Substitutions in a nanobody against a DUF4240 domain-containing protein

The surface that this nanobody covers on its target, a DUF4240 domain-containing protein, is built mostly of helices, with some adjoining loops. It is rich in aspartate and glutamate, interspersed with tyrosines, a tryptophan and a few aliphatic and basic side chains.

Target sequence: MKNYYFFLSFFLILSAAGFSQNKTTNTDELVTSTDSIVDAPKINLDSIQFKASSEMLDEEKYWAIIEKSIKETTNQEDQEIFLVSEIEHLSPKEMIGFRLRTDKLLFDSYTSNLWCANYVISNGASEDGFDYFRCWLISRGKEAFYKTQETPDYLVNLVGNEPEVHDFEGFWYVGMNAFKNMTHKDAEAYIDYENFKTNDENYPILEFNWNVDEPKTMEVICPVLFKKFWKK

Starting nanobody: QVQLVESGGGLVQAGGSLRLSCAASGSISRYPILGWYRQAPGKQRELVAAIFKDGGTNYADSVKGRFTLSRDNAKNTVYLQMNSLKPEDTAVYYCNVRKMRQYWGQGTQVTVSS

Backbone model:
């Protein structure tokens, strides 16, 4: 469990380093090849066959991976580990595609109304907090993601009864972590940003129709959440 | 919302050197990727050099062996030492730091004359 946070944080470099680490992974059942896990693609550091990709993973395949992670785990830490392992079964190009699909969904959900809903259920939210919240929302599955965008009050079905921050920054890294684990290369070098524009650089400038100093403006957007969670 | 300010650009003759600096308004140690990009007139912005939190680096082929990226976490500053400059290195150079979001400086002009 803690090891996974290390991998998440890159810096421990995890592996960038010492040659023994590639062996040390003695969780390296990746190397010892049990049937199930190591039947995934055999990446032996043969060159990656593409320079860069703008191709998102197929959306239904993406959501199937997310839904499986929800079924097979009971908390975010285990879900993150499960996702990295599942994505490692994809081709390197599809691992990039997973990150691109995640970026597209983050782009599509960058809206004033959803920000208001997050602000209300958390009793405040920063710009980083809103990014991490949208990662969390994607991790709850296709229905949760799309219904909440149509109707922000749908969140009442996804959260507990008290104000709480819902964030899952680690979710954003899972495709890139899988890519690094399997190829020993950094996913950023393999993204075709010329042809892929639904990303953080291109988020719209939001004009907020709500204001914390005028709480009724928030209540109009998400009345059920507001009455339940906004105690100021 | 880190703010980045580049300095050290200017006009230099081919074969010369410049050192670019990028001062950040907050801690750079929290960003797993720090780098320099450049954009020449009529071209797309391209990666010049990146340094990762684990110390690994990635350089564009056109600058390998001539440019060196480094960082000073205590001063929240990223550096690009540019040696053996060529007219083709003429561009606006941008500092970048990244995690889920990336942040850019305003750019500094480097002009290499023959």
């Amino acid at each position: 469990m803690k090891n996974y946070y290390f991998f998440l944080s890159f810096f421990l470099i995890l592996s960038a380093a010492g040659f023994s680490q590639n062996k040390t992974t003695n969780t390296d059942e990746l190397v010892t090849s049990t049937d199930s896990i190591v039947d995934a693609p055999k990446i032996n550091l043969d060159s990656i066959q593409f320079k860069a990709s703008s191709e998102m993973l197929d959306e239904e395949k993406y959501w199937a991976i997310i839904e499986k992670s929800i079924k097979e785990t009971t908390n975010q830490e285990d879900q993150e580990i499960f996702l990295v392992s599942e994505i490692e079964h994809l081709s390197p190009k599809e691992m990039i595609g997973f990150r691109l699909r995640t970026d597209k969904l983050l782009f599509d959900s960058y809206t004033s109304n959803l920000w208001c809903a997050n602000y209300v259920i958390s009793n405040g939210a920063s710009e980083d907090g809103f990014d991490y919240f949208r990662c969390w929302l994607i991790s709850r599955g296709k229905e949760a993601f799309y219904k909440t965008q149509e109707t922000p009050d749908y969140l009442v079905n996804l959260v507990g009864n008290e104000p709480e921050v819902h964030d899952f920054e680690g979710f954003w890294y899972v495709g890139m972590n899988a890519f690094k684990n399997m190829t020993h290369k950094d996913a950023e070098a393999y993204i075709d940003y010329e042809n892929f524009k639904t990303n953080d650089e291109n988020y719209p400038i939001l004009e907020f129709n709500w204001n914390v100093d005028e709480p009724k403006t928030m209540e109009v957007i998400c009345p059920v959440l507001f009455k339940k969670f906004w105690k100021k | 919302q880190v703010q980045l300010v580049e300095s050290g650009g200017g006009l230099v003759q081919a074969g010369g050197s410049l050192r670019l600096s990028c001062a950040a308004s907050g801690s750079i140690s929290r960003y797993p990727i720090l780098g320099w990009y450049r954009q020449a007139p009529g071209k797309q912005r391209e990666l010049v050099a990146a340094i990762f939190k684990d110390g690994g680096t990635n350089y564009a082929d056109s600058v390998k062996g001539r440019f060196t990226l480094s960082r000073d976490n205590a001063k929240n500053t990223v550096y690009l030492q540019m040696n053996s400059l060529k007219p083709e290195d003429t561009a606006v150079y941008y500092c970048n730091v990244r995690k889920m979001r990336q942040y850019w400086g305003q750019g500094t002009q480097v002009t290499v004359s023959s």

All structures and binding effects described here are model predictions, and experiments might show something different. Residues are numbered sequentially along each chain, not by an antibody scheme.

At the start, the binder's third hypervariable loop, CDR3, made most of the contacts. Its Arg98, Lys99 and Arg101 formed salt bridges with acidic target residues, while its Met100 lay against a largely nonpolar patch.

1. The first variant carried Pro32→Phe + Asp54→Asn. The binder's Pro32, in CDR1, had only grazed target Tyr173, and its Asp54, in CDR2, had only grazed target Phe11. Placed in the starting design, the pair left predicted binding about where it was. Phe32 rested against target Tyr173, Asn54 just reached target Lys180, and the binder shifted position. The added aromatic contact brought no evident net benefit, and the starting design was retained.

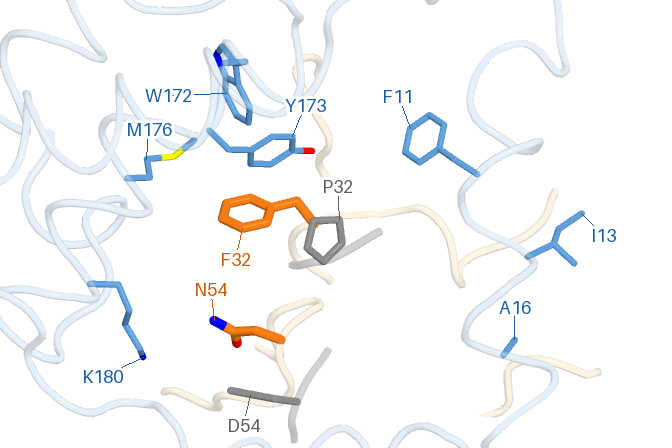
Pro32→Phe + Asp54→Asn, with old side chains in gray, new ones in orange and target residues, including Phe11, Tyr173 and Lys180, in blue. Dashes in these pictures mark polar contacts in a single prediction; the text counts only contacts that most of the models share.

2. Ile33→Ala + Asp54→Ser + Met100→Ile altered all three loops. Ile33 and Asp54 had brushed target Glu188 and Phe11, respectively, while Met100 had lain among target Leu106, Asp131, Tyr132, Cys135 and Trp172. Modelled engagement of the target intensified. In a shifted pose, Ser54 hydrogen-bonded to target Asp186, and Ile100 stayed against target Asp131, Tyr132 and Trp172. The binder's Pro32, Ala33 and Phe52 closed on target Glu188, although its Gln44 lost a hydrogen bond to target Glu194 and its Arg98 a salt bridge to target Asp200. Less bulk and less negative charge may have eased the approach to this acidic surface, but no single substitution could be credited. All three were carried forward.

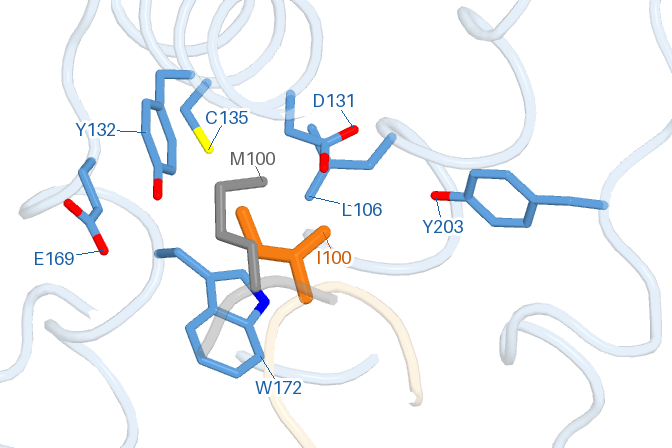
Met100→Ile among target Leu106, Asp131, Tyr132, Cys135 and Trp172.

3. Pro32→Val replaced a CDR1 residue that now touched target Trp172, Met176 and Glu188. Carrying it, the binder was predicted to interact more strongly than the best design so far. Val32 stayed against target Trp172 and Glu188, and the pose moved. The binder's Arg30 gained a salt bridge to target Asp128 and a hydrogen bond to target Tyr132, and its Lys99 met target Trp172. Since proline restricts the backbone, valine may have helped by letting the loop resettle while preserving a compact nonpolar contact. Val32 was kept.

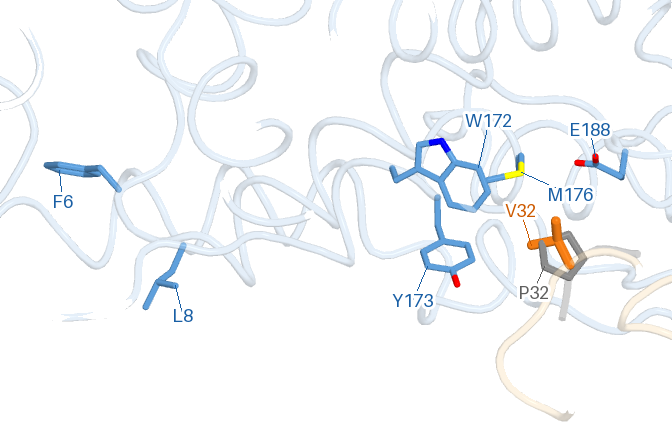
Pro32→Val beside target Trp172, Tyr173, Met176 and Glu188.

4. Next came Ser54→Ala + Ile100→Tyr + Gln102→Leu. Ser54 had hydrogen-bonded to target Lys180 and Asp186, Ile100 had nestled against target Leu106, Asp131, Tyr132 and Trp172, and Gln102 had skimmed the target loop from Asn199 to Glu201. The computed verdict was a probable large impairment. The variant could not be placed reliably on the target, so its contacts were unknown. Alanine lacks serine's hydroxyl, and tyrosine may have been too bulky for the space isoleucine occupied.

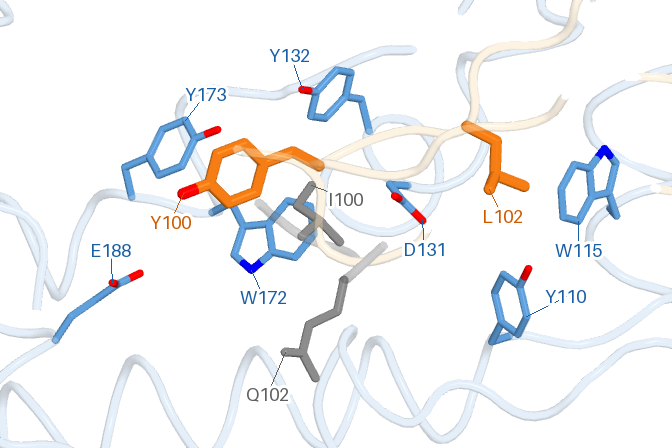
Ile100→Tyr + Gln102→Leu, shown with target Tyr110, Asp131, Tyr132 and Trp172.

5. Phe52→Met + Ile100→Asn changed two nonpolar binder residues. Phe52, in CDR2, had covered target Asp186, Glu188 and Ala189, and Ile100 had occupied the patch around target Trp172. Introduced into the best design so far, the pair shifted predicted binding sharply for the worse. No dependable pose emerged. A polar amide on a largely nonpolar patch could have been costly, as could trading a flat ring for a flexible chain.

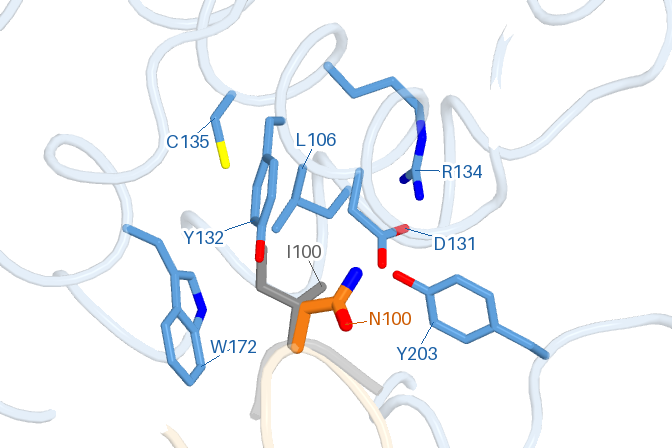
Ile100→Asn laid onto the earlier design's pose, near target Leu106, Tyr132 and Trp172.

6. This variant combined Ser54→Val + Arg98→Gly + Ile100→His. Arg98 had formed a salt bridge with target Glu188 and leaned on target Tyr193, while Ser54 and Ile100 had their hydrogen bonds and packing as before. Predicted engagement waned greatly, and the binder's position became uncertain. The variant had given up a hydroxyl, a positive charge and a nonpolar side chain together, and any of these might have mattered.

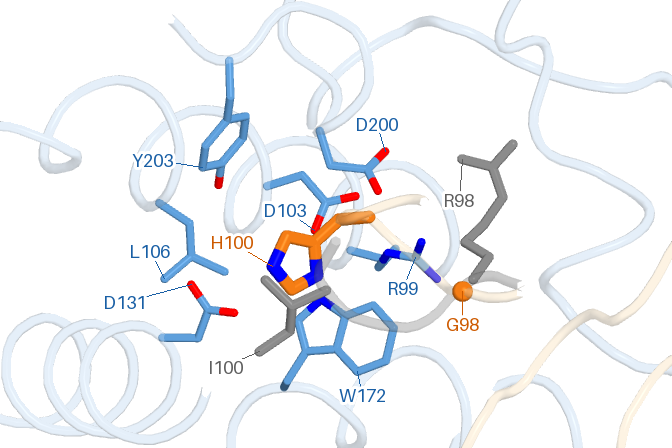
Arg98→Gly + Ile100→His laid onto the earlier design's pose, with target Arg99, Leu106, Trp172 and Asp200.

7. Arg101→Tyr was tried alone. This CDR3 arginine had paired with target Glu127 and packed against target Tyr110, Asp131 and Tyr203, close to the like charge of target Arg134. With tyrosine, the modelled interaction was far weaker than that of the best design so far. Tyr101 hydrogen-bonded to target Asp131 and Arg134, but the salt bridge was gone. The pose shifted, bringing binder Val32 against target Tyr173 while costing binder Arg30 its bond to target Tyr132 and binder Ala33 its packing with target Glu188. Attraction to the nearby acids apparently mattered more than relief from a neighboring positive charge.

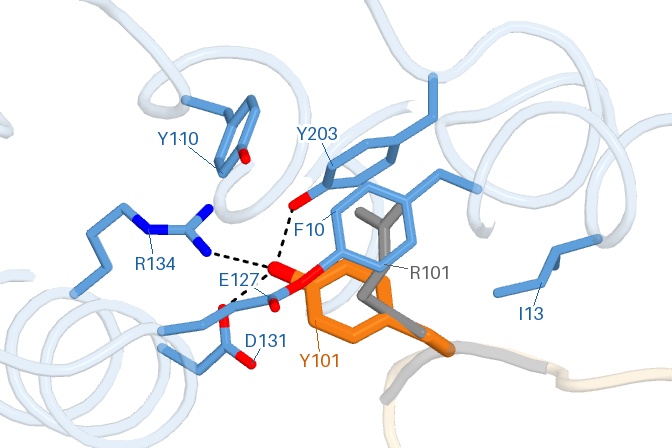
Arg101→Tyr, with the old binder laid onto the new pose, near target Glu127, Asp131, Arg134 and Tyr203.

8. Arg98→Gly + Ile100→Met replaced the partner of target Glu188 and returned the original residue to the patch around target Trp172. The prediction was a probable severe impairment, with no trustworthy pose. Because methionine had fitted that patch in the starting design, suspicion fell more on glycine, which removes the charge and loosens the backbone. The two effects were not separated, however.

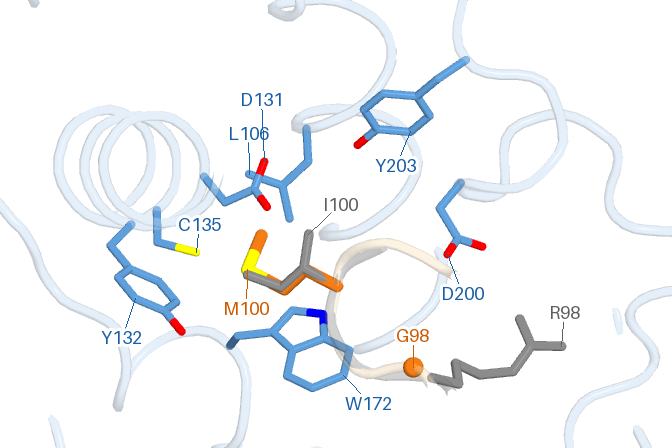
Arg98→Gly + Ile100→Met laid onto the earlier design's pose, with target Leu106, Tyr132, Trp172 and Asp200.

9. Arg98→Met put a long, neutral side chain where arginine had contacted target Glu188 and Tyr193. In the best design so far, it moved computed binding in a strongly unfavorable direction. Met98 still lay against target Tyr193 but could form no salt bridge, and the binder's Arg30, Ala33 and Arg101 also lost contacts. With local packing preserved, the result pointed to charge as arginine's main contribution here.

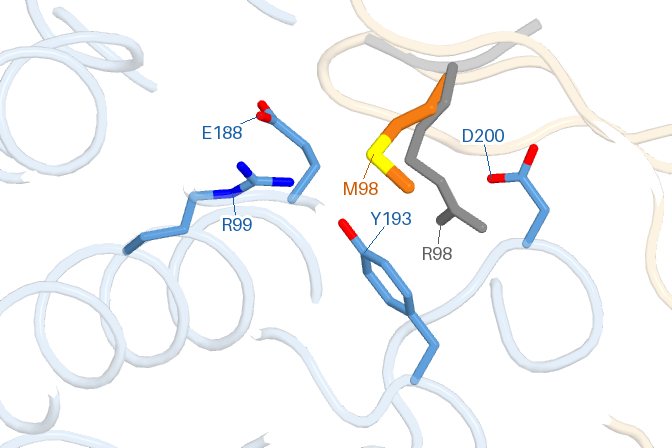
Arg98→Met beside target Arg99, Glu188, Tyr193 and Asp200.

10. Phe52→Leu + Arg101→Gly + Tyr103→Val shortened three binder side chains. Phe52 had covered target Asp186, Glu188 and Ala189, Arg101 had paired with target Glu127, and Tyr103 had hydrogen-bonded to target Asp128. Engagement fell steeply in the model. Leu52 made only glancing contact, and neither Gly101 nor Val103 touched the target consistently. As the pose moved, binder Lys99 traded its bonds to target Tyr132 and Glu169 for a salt bridge to target Asp128. The smaller residues probably could not span the gap to their former partners.

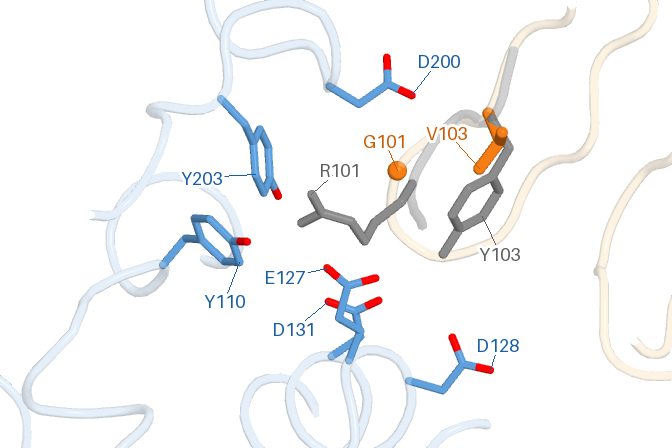
Arg101→Gly + Tyr103→Val, shown with target Glu127, Asp128, Asp131 and Tyr203.

11. Ser54→Lys replaced the CDR2 serine that had hydrogen-bonded to target Lys180 and Asp186. The resulting interaction was expected to be much weaker than that of the best design so far. Lys54 merely brushed both residues, and binder Ala33 lost its packing against target Glu188. Even on an acidic target, added positive charge need not help: lysine was perhaps too long to reproduce serine's bonds, and target Lys180 may have repelled it.

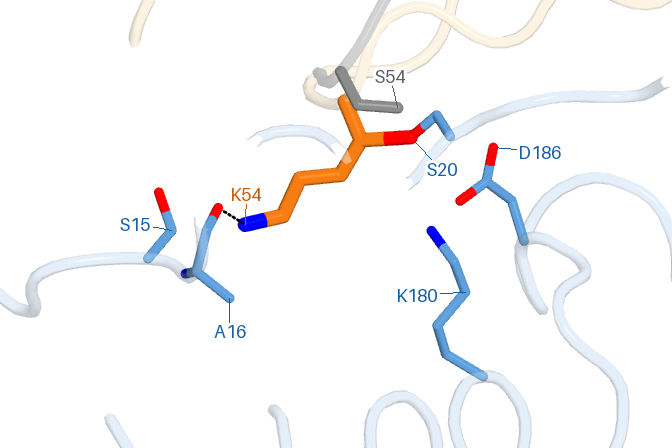
Ser54→Lys, with the old binder laid onto the new pose, near target Lys180 and Asp186.

12. Lys53→Val + Lys99→His exchanged two binder lysines. Lys53, in CDR2, had scarcely reached target Tyr173 and Asp186. Lys99 had formed a salt bridge to target Glu169, hydrogen-bonded to target Tyr132 and lain along target Trp172 and Tyr173. The model indicated a probable improvement. His99 packed against target Tyr132, Glu169 and Trp172 and hydrogen-bonded to target Glu169 and Tyr173, while Val53 remained peripheral. A polar ring plausibly suited this aromatic site with its acidic neighbor, though neither substitution was tested alone. Both were carried forward.

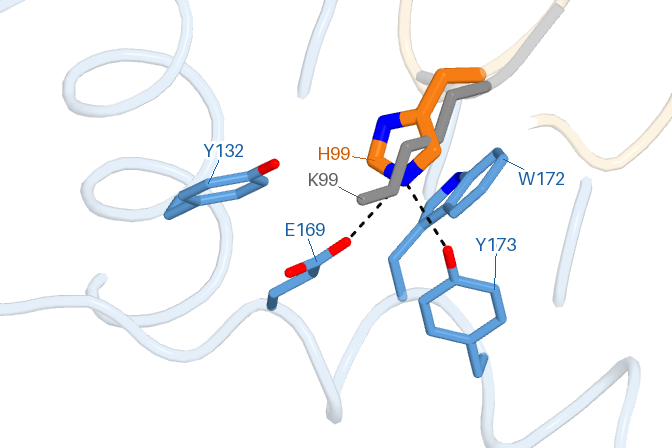
Lys99→His among target Tyr132, Glu169, Trp172 and Tyr173.

13. Arg98→Leu + Arg101→Glu altered both CDR3 arginines, the first paired with target Glu188 and the second now with target Glu127 and Asp131. Placed in the best design so far, these substitutions shifted predicted binding very unfavorably. No pose could be assigned with confidence. Leucine cannot form a salt bridge, and glutamate would presumably have been repelled by the acids that had attracted arginine.

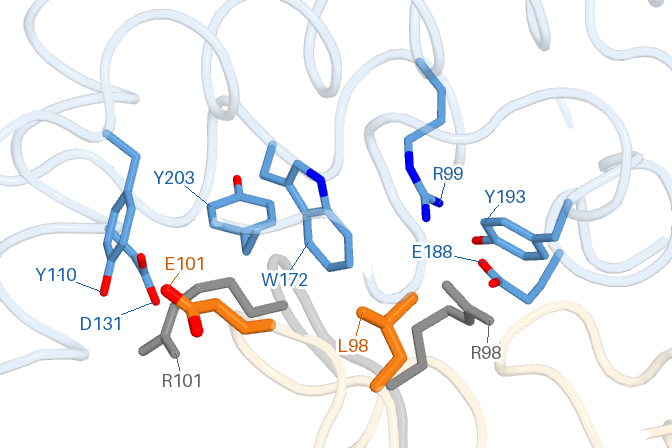
Arg98→Leu + Arg101→Glu laid onto the earlier design's pose, with target Asp131, Glu188, Tyr193 and Tyr203.

14. Ile100→Arg changed only the residue seated against target Leu106, Asp131, Tyr132 and Trp172. Computed engagement dropped markedly, leaving no reliable picture of the contacts. Despite the nearby aspartate, this patch seemed to call for a nonpolar side chain, probably because burying a long, charged one costs favorable interactions with water.

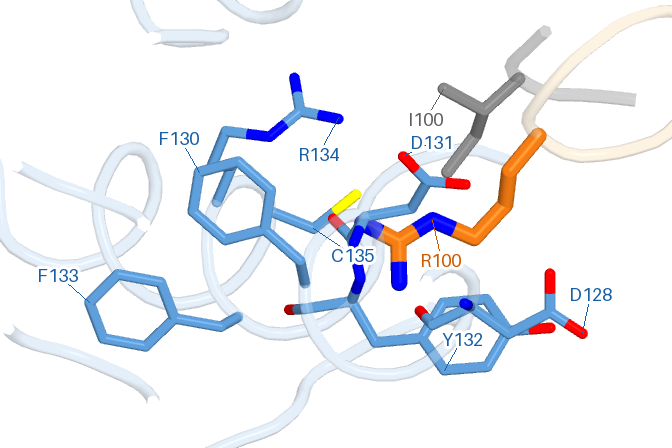
Ile100→Arg laid onto the earlier design's pose, near target Asp131, Tyr132, Arg134 and Cys135.

15. Ser54→Lys + His99→Tyr + Arg101→His spanned CDR2 and CDR3. Ser54 had bonded to target Asp186, His99 to target Glu169 and Tyr173, and Arg101 to target Glu127 and Asp131. Carrying all three, the binder had a far weaker predicted interaction than the best design so far, and its placement was unresolved. Lysine at binder position 54 and loss of Arg101 had each been costly before, so little could be concluded about Tyr99.

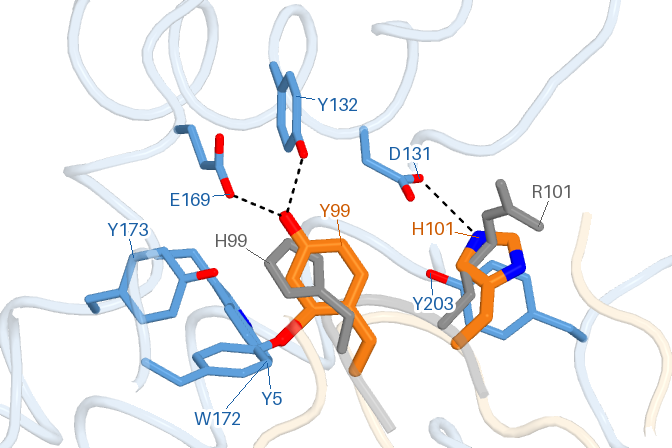
His99→Tyr + Arg101→His, shown with target Asp131, Tyr132, Glu169, Trp172 and Tyr203.

16. Ser54→Tyr + Arg98→Ser enlarged the residue bonded to target Asp186 and shortened the one contacting target Glu188 and Tyr193. The computed outcome was a probable impairment. Tyr54 kept a backbone hydrogen bond with target Asp186, packed against it and target Lys180, and hydrogen-bonded to target Asn177. Binder Gly56 also gained a backbone bond to target Asp186, but Ser98 hardly reached target Tyr193. The setback was smaller than with other replacements of Arg98, so the CDR2 contacts may have partly offset the missing salt bridge. The variant was not kept.

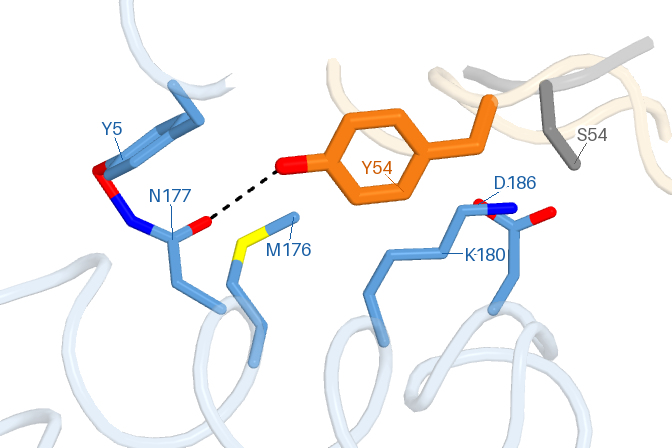
Ser54→Tyr beside target Met176, Asn177, Lys180 and Asp186.

The best design overall was variant 12, which differed from the start by Pro32→Val + Ile33→Ala + Lys53→Val + Asp54→Ser + Lys99→His + Met100→Ile. It was predicted to bind far better than the starting nanobody, with a confidently modelled interface.

Final nanobody: QVQLVESGGGLVQAGGSLRLSCAASGSISRYVALGWYRQAPGKQRELVAAIFVSGGTNYADSVKGRFTLSRDNAKNTVYLQMNSLKPEDTAVYYCNVRHIRQYWGQGTQVTVSS

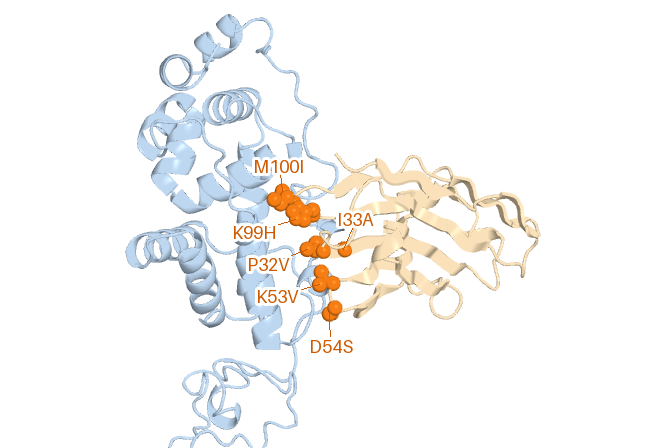
The whole final complex, with the target in pale blue, the binder in pale orange and side chains that differ from the start as orange spheres.

Against this target, the predictions favored a CDR3 with a positive charge on either side of a closely packed center. Binder Arg98 paired with target Glu188, and binder Arg101 with target Glu127 and Asp131. Between them, the polar ring of His99 met target Glu169 and its aromatic neighbors, while the nonpolar Ile100 lay against target Leu106, Tyr132 and Trp172.

Around that core, the favored binder had Arg30 reaching target Asp128, compact Val32 and Ala33 and aromatic Phe52 gathered around target Glu188, and a neutral hydrogen-bonding residue such as serine at position 54, facing target Asp186. The predictions argued against replacing either CDR3 arginine, or putting lysine at binder position 54 or arginine at 100. Polar or aromatic residues at 100 and nonaromatic ones at 52 also fared poorly, though they were tried only alongside other substitutions.